Client: The target is a Mur ligase C-terminal domain-containing protein from Acidobacteriota: MFRLAHPPGMHNVCNAAAAAAVALYLNVPADLIREGLAKFAGVGRRFDIKGVVNDITVVDDYGHHPAEIRATLEAARGCKFNRLLVLFQPHRYTRTQHLWDEFCRAFNQADILVLLDIYAASEAPIPGVTSEALARAIRDAGHKNVHYFRSMQEGIEFLLKQARPGDAILTIGAGNISRASNEFMVLLGTEHPTPHAHS

The starting nanobody, numbered sequentially along its chain, is: EVQLLESGGGLVQPGGSLRLSCAASGRTDSINFSAWFRQAPGKERELVSEIDIFGKTFYADSVKGRFTISRDNSKNTLYLQMNSLKPEDTAVYYCNAEVDIDGEDNNYWGQGTLVTVSS

Predicted structure:
């Protein structure tokens, strides 16, 4: 599945994203929107809108190659969200190593990027191939708002604090990162900051 | 909940070919990635090739152009066609399936099939 496929394929992704925005404006239930988008954007874990809470949209995407990530962010940009807040989990050390330079350029359209540890998928770690190193490389390539957290929970909490009405939060990856999209739906719905630190 | 059984290994001369098969059973509808790994004597297990649920493939640089991964979903079988084999391809080859279950790292492995490339 490639972004450089037939123009109707790219137009379909943009149309689905636009249709979702209009349906949300008309207060259509999120489940019905997801079913419509699956029909346009393909089956399953491609641009899967989990829902909207307090005018913040949560999207889950299976993207694990740089070209897929760029296509997802391009589609999200077409939806006219104020900002794109991305939580990314790389999948496999060898993929991360071999596509390193492409990953450094894959997130230009993300307003905030949070990287989590590489999902090993039973691979041994490769020296120098870490999400922390990748975050530094992405910053060195010019992205001004890149963060790394070892804990998924810390990454979730960081983005919850950053998110504002009109934003989209995108969880991207082929590992267990889809858990984070479910957590965002729950935590945004509770509207609950942690107790103030001096309390 | 996924069982994997490899076959097709053996002894082959340099330049020869082998086709590995991996039959999957159980909850095969939950598989996100199917892959071949290998482990040479005294070395760490390494990814050789993978194929995802959308058919997107990946190959280690050492095997690109020589190996082809493919999948027959009607038979729940993963294949690795290995051409132009070299002595450095000698290893135990393992089939691997990764499932997408929330909150768990679920990878299933076969028992391995030995490939020996020697004159």
């Amino acid at each position: 599945m490639f972004r450089l496929a037939h123009p109707p394929g790219m137009h379909n992704v943009c149309n689905a994203a636009a249709a979702a925005a209009v349906a949300l404006y008309l207060n259509v239930p999120a489940d019905l929107i997801r079913e419509g988008l699956a029909k346009f954007a393909g089956v399953g874990r491609r641009f899967d809108i989990k829902g909207v809470v307090n005018d913040i949209t949560v999207v889950d995407d299976y993207g694990h190659h740089p070209a897929e990530i760029r296509a997802t962010l391009e589609a999200a940009r077409g939806c006219k969200f104020n900002r794109l807040l991305v939580l990314f989990q790389p999948h496999r050390y060898t993929r991360t190593q071999h596509l390193w330079d492409e990953f450094c350029r894959a997130f230009n359209q993300a307003d905030i990027l949070v990287l989590l540890d590489i999902y090993a998928a039973s691979e041994a770690p490769i020296p120098g191939v870490t999400s922390e190193a990748l975050a530094r490389a992405i910053r060195d390539a010019g992205h001004k708002n890149v963060h790394y957290f070892r804990s998924m929970q810390e990454g979730i909490e960081f983005l919850l604090k950053q998110a504002r009405p009109g934003d989209a939060i995108l969880t991207i990856g082929a590992g267990n990162i889809s858990r984070a999209s479910n957590e965002f739906m729950v935590l945004l719905g509770t509207e609950h900051p942690t107790p103030h630190a001096h309390s | 909940e996924v069982q994997l059984l490899e076959s097709g290994g053996g002894l082959v001369q340099p330049g020869g070919s082998l086709r590995l098969s991996c039959a999957a059973s159980g909850r095969t509808d939950s598989i996100n990635f199917s892959a071949w790994f290998r482990q040479a004597p005294g070395k760490e297990r390494e990814l050789v090739s993978e194929i995802d649920i959308f058919g997107k493939t990946f190959y280690a640089d050492s095997v690109k152009g020589r190996f082809t991964i493919s999948r027959d979903n009607s038979k729940n079988t993963l294949y690795l066609q290995m051409n132009s084999l070299k002595p450095e391809d000698t290893a135990v080859y393992y089939c691997n399936a990764e499932v997408d279950i929330d909150g768990e790292d679920n990878n299933y492995w076969g028992q391995g099939t030995l490939v020996t490339v020697s004159s």

Consultant: All structures and outcomes here are computed predictions, with no experiment to confirm them.

Client: The first step combines the binder edits F33L and E50R. In CDR1, F33 rests against the target's Y62, H64, H91 and A174, while E50 in CDR2 forms salt bridges with target R92 and R95.

Consultant: The pair is expected to hurt, and the starting design remains the baseline. No reliable binding pose emerges. Losing the ring could loosen the fit, and arginine could repel the two target arginines, but their effects cannot be separated.

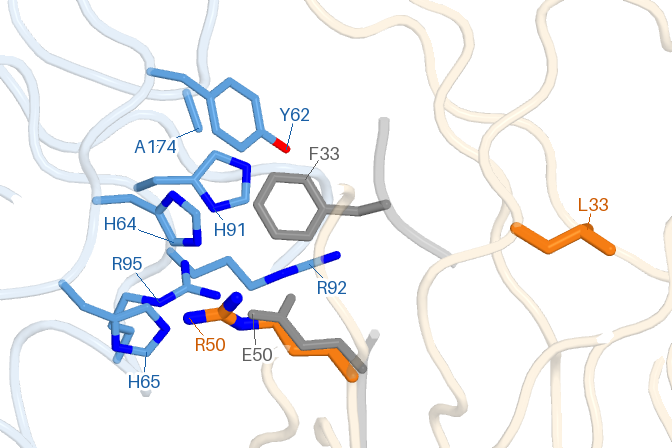
F33L and E50R, overlaid on the earlier pose near target Y62, H64, H91, R92 and R95, with old side chains gray, new ones orange and target residues blue. The close-ups each come from a single predicted structure, whose polar contacts are dashed; the description keeps to bonds found in a majority of the models.

Client: What about N107Q in CDR3? The asparagine lies against target S122.

Consultant: This edit is expected to help, so it joins the baseline. Q107 hydrogen-bonds to S122, probably because the extra methylene brings its amide within reach.

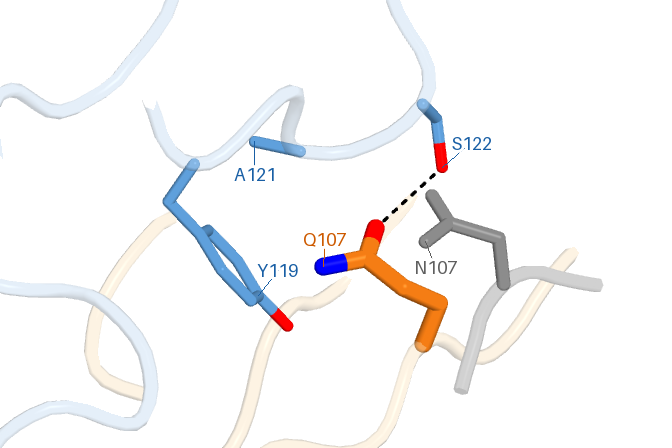
N107Q beside target Y119, A121 and S122.

Client: Next come E50Q and E104Y. E50 pairs with target R92 and R95, while E104 in CDR3 has no consistent partner.

Consultant: Together they are expected to hurt badly, and neither is kept. The binder has no dependable placement. Glutamine preserves glutamate's shape but lacks its charge, so lost salt bridges are a plausible cause, though the tyrosine may contribute.

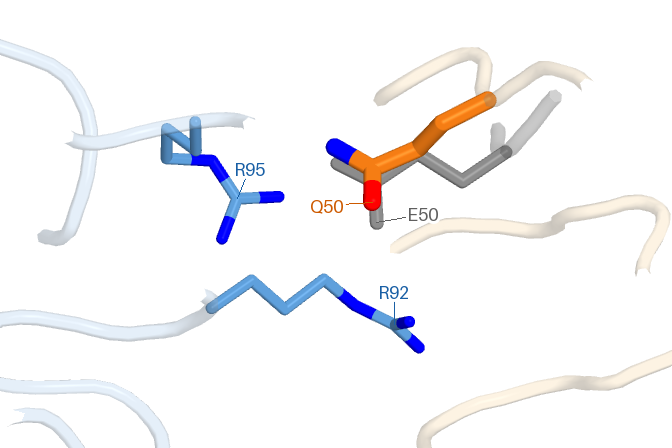
E50Q with target R92 and R95.

Client: And F33V with F54M? F33 meets the target's Y62, H64, H91 and A174, and F54 in CDR2 touches its V28, F40 and R46.

Consultant: Expect these to hurt a great deal; the baseline stands. The pose is again too uncertain to read. Removing two aromatic rings may cost too much contact surface, but neither edit can be singled out.

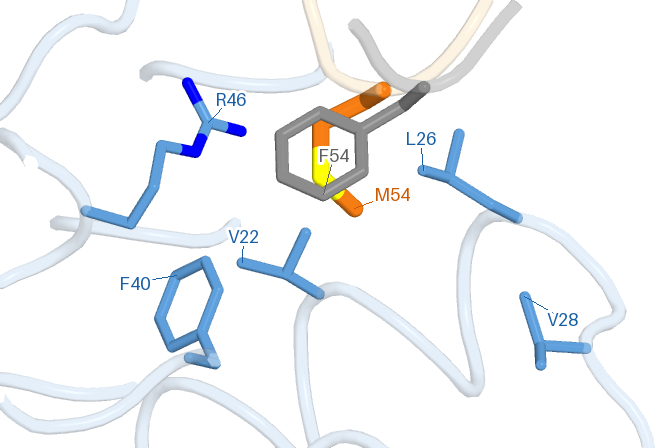
F54M near target L26, V28, F40 and R46.

Client: D100N changes a CDR3 aspartate that forms a salt bridge with target R45. How does it fare?

Consultant: It is expected to help and is carried forward. N100 sits against target G175 and hydrogen-bonds to the backbone of A174 and G175. An amide can donate hydrogen bonds as well as accept them, which may suit this loop better than a carboxylate does.

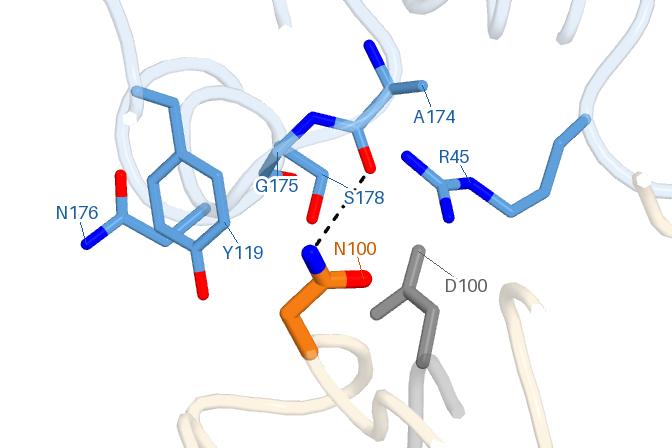
D100N among target R45, A174 and G175.

Client: What happens with I53E in CDR2, where isoleucine leans on target Y62?

Consultant: The edit is expected to hurt, so I53 stays. The glutamate touches target F40 and Y62, while binder D52 loses contact with Y62 and binder F58 with R95. In this pose, the charge seems to land among aromatic rings without a compensating partner.

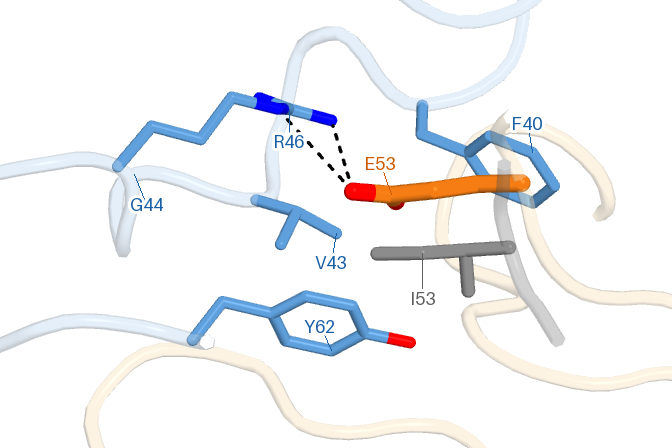
I53E near target F40, R46 and Y62.

Client: Then K56R, also in CDR2. The lysine touches target H65.

Consultant: Here the edit is expected to hurt severely, and it is set aside. R56 keeps that contact and adds a hydrogen bond to H65, but binder D52 and F58 again lose Y62 and R95. Perhaps the bulkier group displaces its neighbours in this setting, although the contacts hardly explain so large a drop.

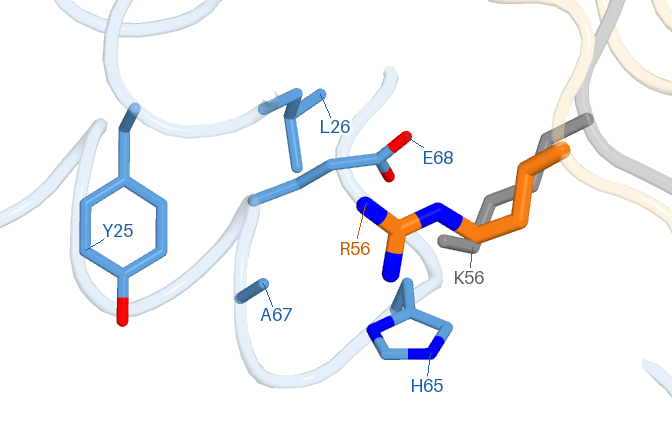
K56R beside target H65 and E68.

Client: How about F54K? In the current baseline, the ring contacts target L26, V43, R46 and Y62.

Consultant: Lysine is expected to hurt, so F54 is retained. K54 touches target F40 and R46 and forms a salt bridge with E68, but its positive charge sits close to R46. Repulsion and the missing ring probably outweigh the new pairing.

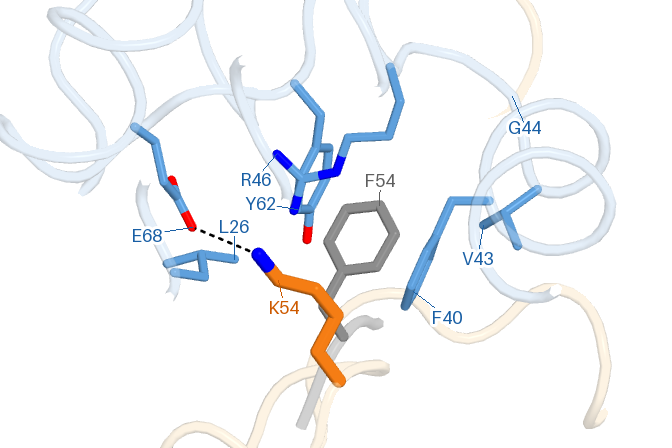
K54 from the F54K edit, near target F40, R46 and E68.

Client: Suppose K56R comes with F58D. K56 touches target H65, and F58, further along CDR2, lies against target T94, R95 and H98.

Consultant: The combination is expected to help, and both edits enter the baseline. R56 now forms a salt bridge with target E68, while D58 has no lasting contact. Since K56R alone fares poorly, F58D makes the difference, perhaps by letting the loop settle where arginine reaches E68. Whether F58D would help alone is unknown.

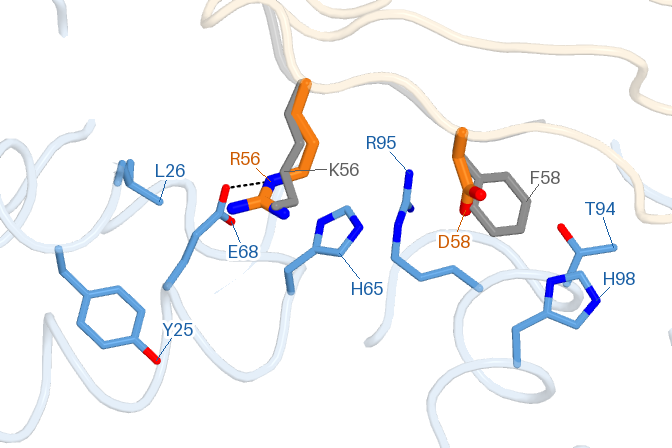
K56R and F58D with target H65, E68, T94, R95 and H98.

Client: The next step is F54R, replacing a ring that touches target V43, R46 and Y62.

Consultant: That is expected to hurt, leaving the baseline unchanged. R54 lies against target R46, positive beside positive. Binder N32 also loses its hydrogen bond to the A174 backbone, and binder I53 its contact with Y62. As with lysine, a cation seems a poor substitute for the ring.

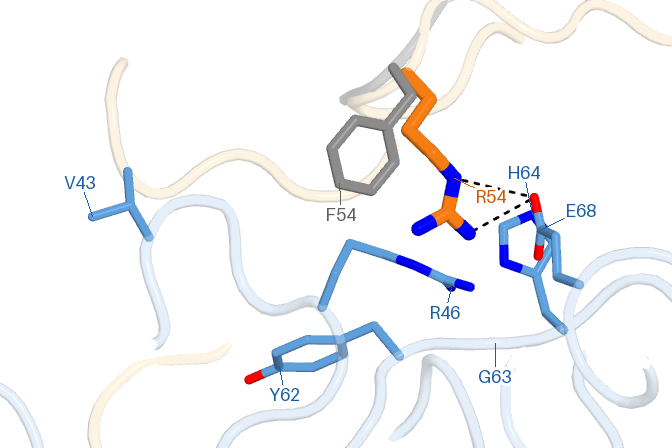
F54R near target V43, R46 and Y62.

Client: What of G103R? This CDR3 glycine only grazes target R179.

Consultant: It is expected to hurt, and glycine stays. The arginine merely brushes target Y119 and R179. Binder D58, N100 and D102 gain hydrogen bonds to H98, R45 and S178 respectively, but binder N32 loses its bonds to Y62 and A174, and binder E50 its close packing with R92. Replacing a flexible glycine may reshape the loop at the expense of more useful contacts.

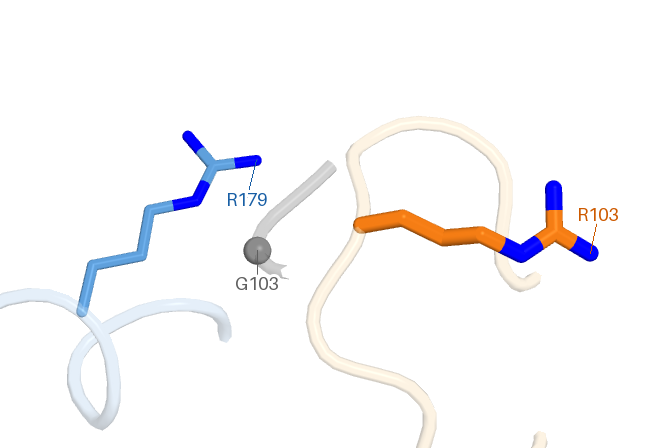
G103R beside target R179.

Client: Now take N32K with F33R in CDR1. N32 makes backbone hydrogen bonds involving target Y62 and A174, and F33 nestles among target Y62, H64, H91 and A174.

Consultant: These edits are expected to hurt substantially and are dropped. K32 keeps the Y62 bond and touches V43, but loses the A174 bond. R33 hydrogen-bonds to Y62 and H64, yet brings positive charge near target R92 and R95. Binder E104 gains a salt bridge with R179, while binder D52 loses its hydrogen bond to H64. Repulsion is a likely factor, though neither edit is isolated.

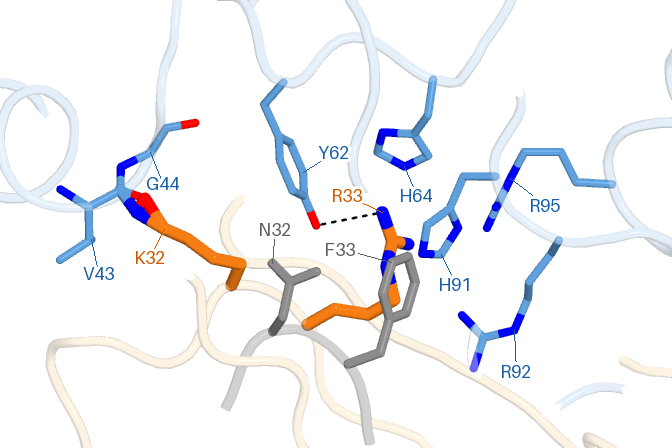
N32K and F33R near target V43, Y62, H64, H91, R92 and R95.

Client: Does D105Y matter? This CDR3 aspartate touches and hydrogen-bonds to target Y119.

Consultant: It is expected to make little difference, so D105 remains. The tyrosine contacts target Y119, G175 and N176, and hydrogen-bonds to R45 and the G175 backbone. The Y119 hydrogen bond disappears, as does binder L47's contact with E123, so gains and losses may cancel.

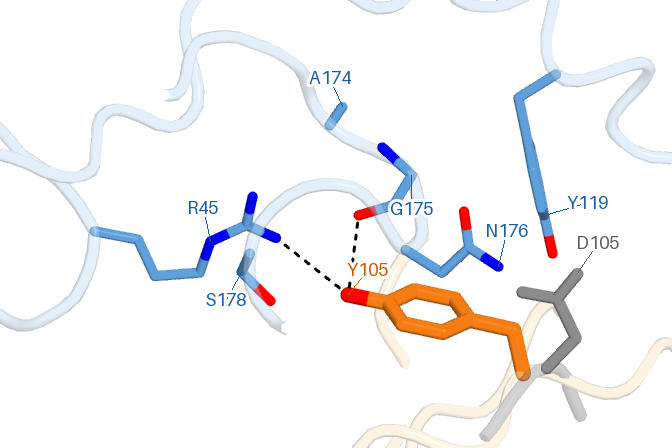
D105Y among target R45, Y119, G175 and N176.

Client: Consider D52T in CDR2. The aspartate touches target Y62 and H64 and hydrogen-bonds to H64, while sitting near negatively charged E68.

Consultant: Threonine is expected to hurt sharply and is not adopted. Only the Y62 contact survives. The H64 hydrogen bond appears to be worth much more than relief from the nearby like charge.

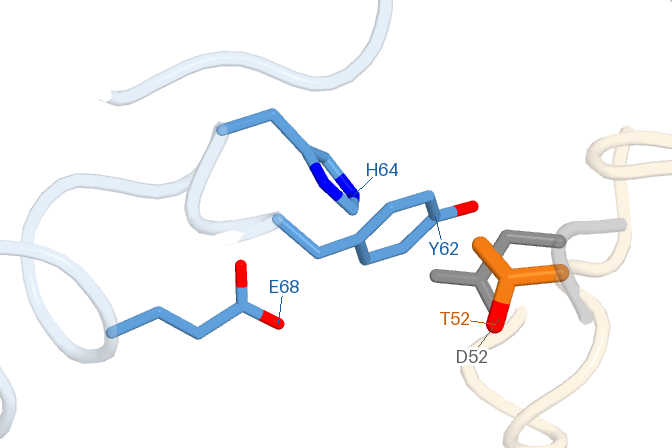
D52T with target Y62, H64 and E68.

Client: What if N32M accompanies I53E? N32 has its backbone hydrogen bonds with target Y62 and A174, and I53 touches Y62.

Consultant: This pairing is expected to help and becomes the baseline. The pose shifts: M32 rests on Y62, and E53 forms a salt bridge with target R46, despite lying near E68. Binder F37, L47 and F54 pick up R92, T94 and L26 respectively, while some packing by binder E50, D52 and F54 is lost. The shift may give glutamate the partner it lacked before. However, R56 and D58 have also arrived since I53E was tried alone, so methionine cannot take sole credit.

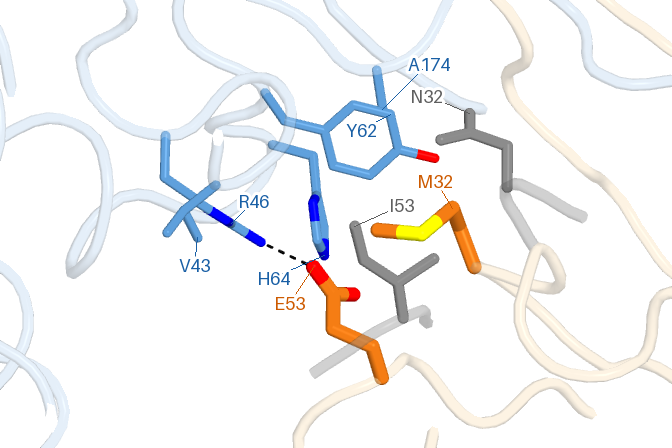
N32M and I53E near target R46, Y62 and A174.

Client: And M32F plus R56M? M32 contacts target Y62, while R56 touches H65 and pairs with E68.

Consultant: The two are expected to hurt heavily, so the baseline holds. F32 touches target R45 and Y62, with a backbone hydrogen bond to the latter. M56 keeps H65 but cannot form the salt bridge, and binder F37 and L47 lose R92 and T94. The missing charge is a reasonable suspect, but the larger residue at 32 could also be responsible.

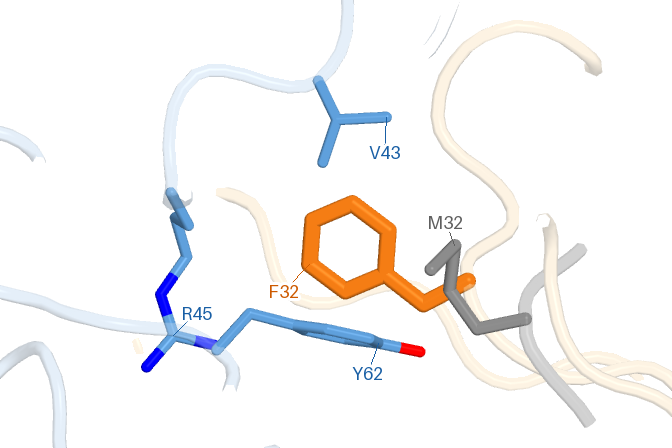
M32F beside target V43, R45 and Y62.

Client: E53D shortens the acid that pairs with target R46 and sits near E68. What follows?

Consultant: The expected effect is about neutral, and E53 is kept. D53 preserves the salt bridge, remains near E68 and touches target K39. Binder I31, F54 and R71 add contacts with K39, G36 and E35 respectively, without a net benefit. In this pose, charge seems to matter more than length.

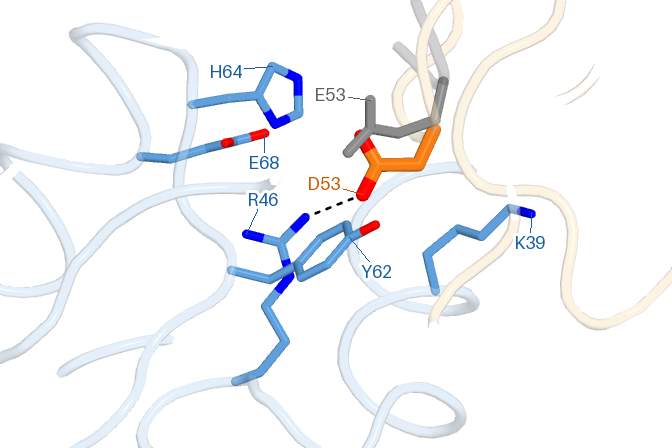
E53D near target K39, R46 and E68.

Client: Which design comes out best overall?

Consultant: The one carrying N32M, I53E, K56R, F58D, D100N and N107Q. It is predicted to be far better than the start, with a confidently modelled interface: EVQLLESGGGLVQPGGSLRLSCAASGRTDSIMFSAWFRQAPGKERELVSEIDEFGRTDYADSVKGRFTISRDNSKNTLYLQMNSLKPEDTAVYYCNAEVNIDGEDNQYWGQGTLVTVSS

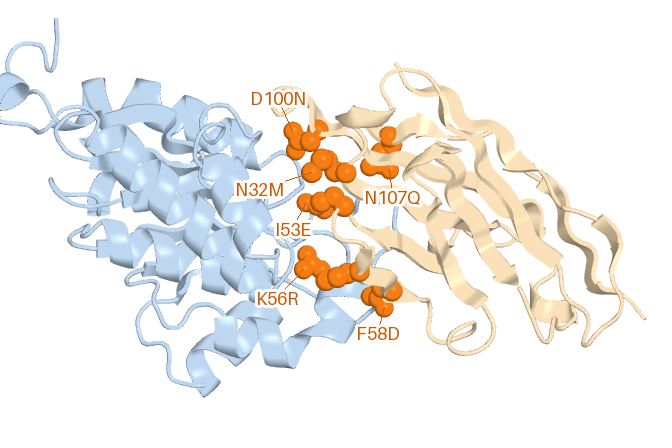
The final complex, with the target pale blue, the binder pale orange and side chains that differ from the start as orange spheres.

Client: So what does this target want from a binder?

Consultant: The predictions favor aromatic contacts surrounded by well-placed charges. Binder F33 fits among target Y62, H64, H91 and A174, with M32 alongside on Y62, and binder F54 lies on L26 and R46. Acids at binder positions 50 and 53 meet target arginines, R92 and R95 for the first and R46 for the second. Binder D52 hydrogen-bonds to H64, and R56 reaches E68 when accompanied by D58, which bonds to target H98 in the final model.

In CDR3, the predictions favor amides at 100 and 107, facing the target's G175 backbone and S122. Binder E98 and D105 hydrogen-bond to H91 and Y119, though 105 also tolerates tyrosine. Framework residues F37, L47 and W109 add packing around target R92 and S122.

The predictions disfavor positive charge at binder positions 54 and 103, and threonine at 52. Every variant replacing F33 or E50 also fares worse, although each carries a second edit. The edits at 53 and 56 look favorable only in combination with others, and extra hydrogen bonds offer no assurance when neighbouring contacts are lost.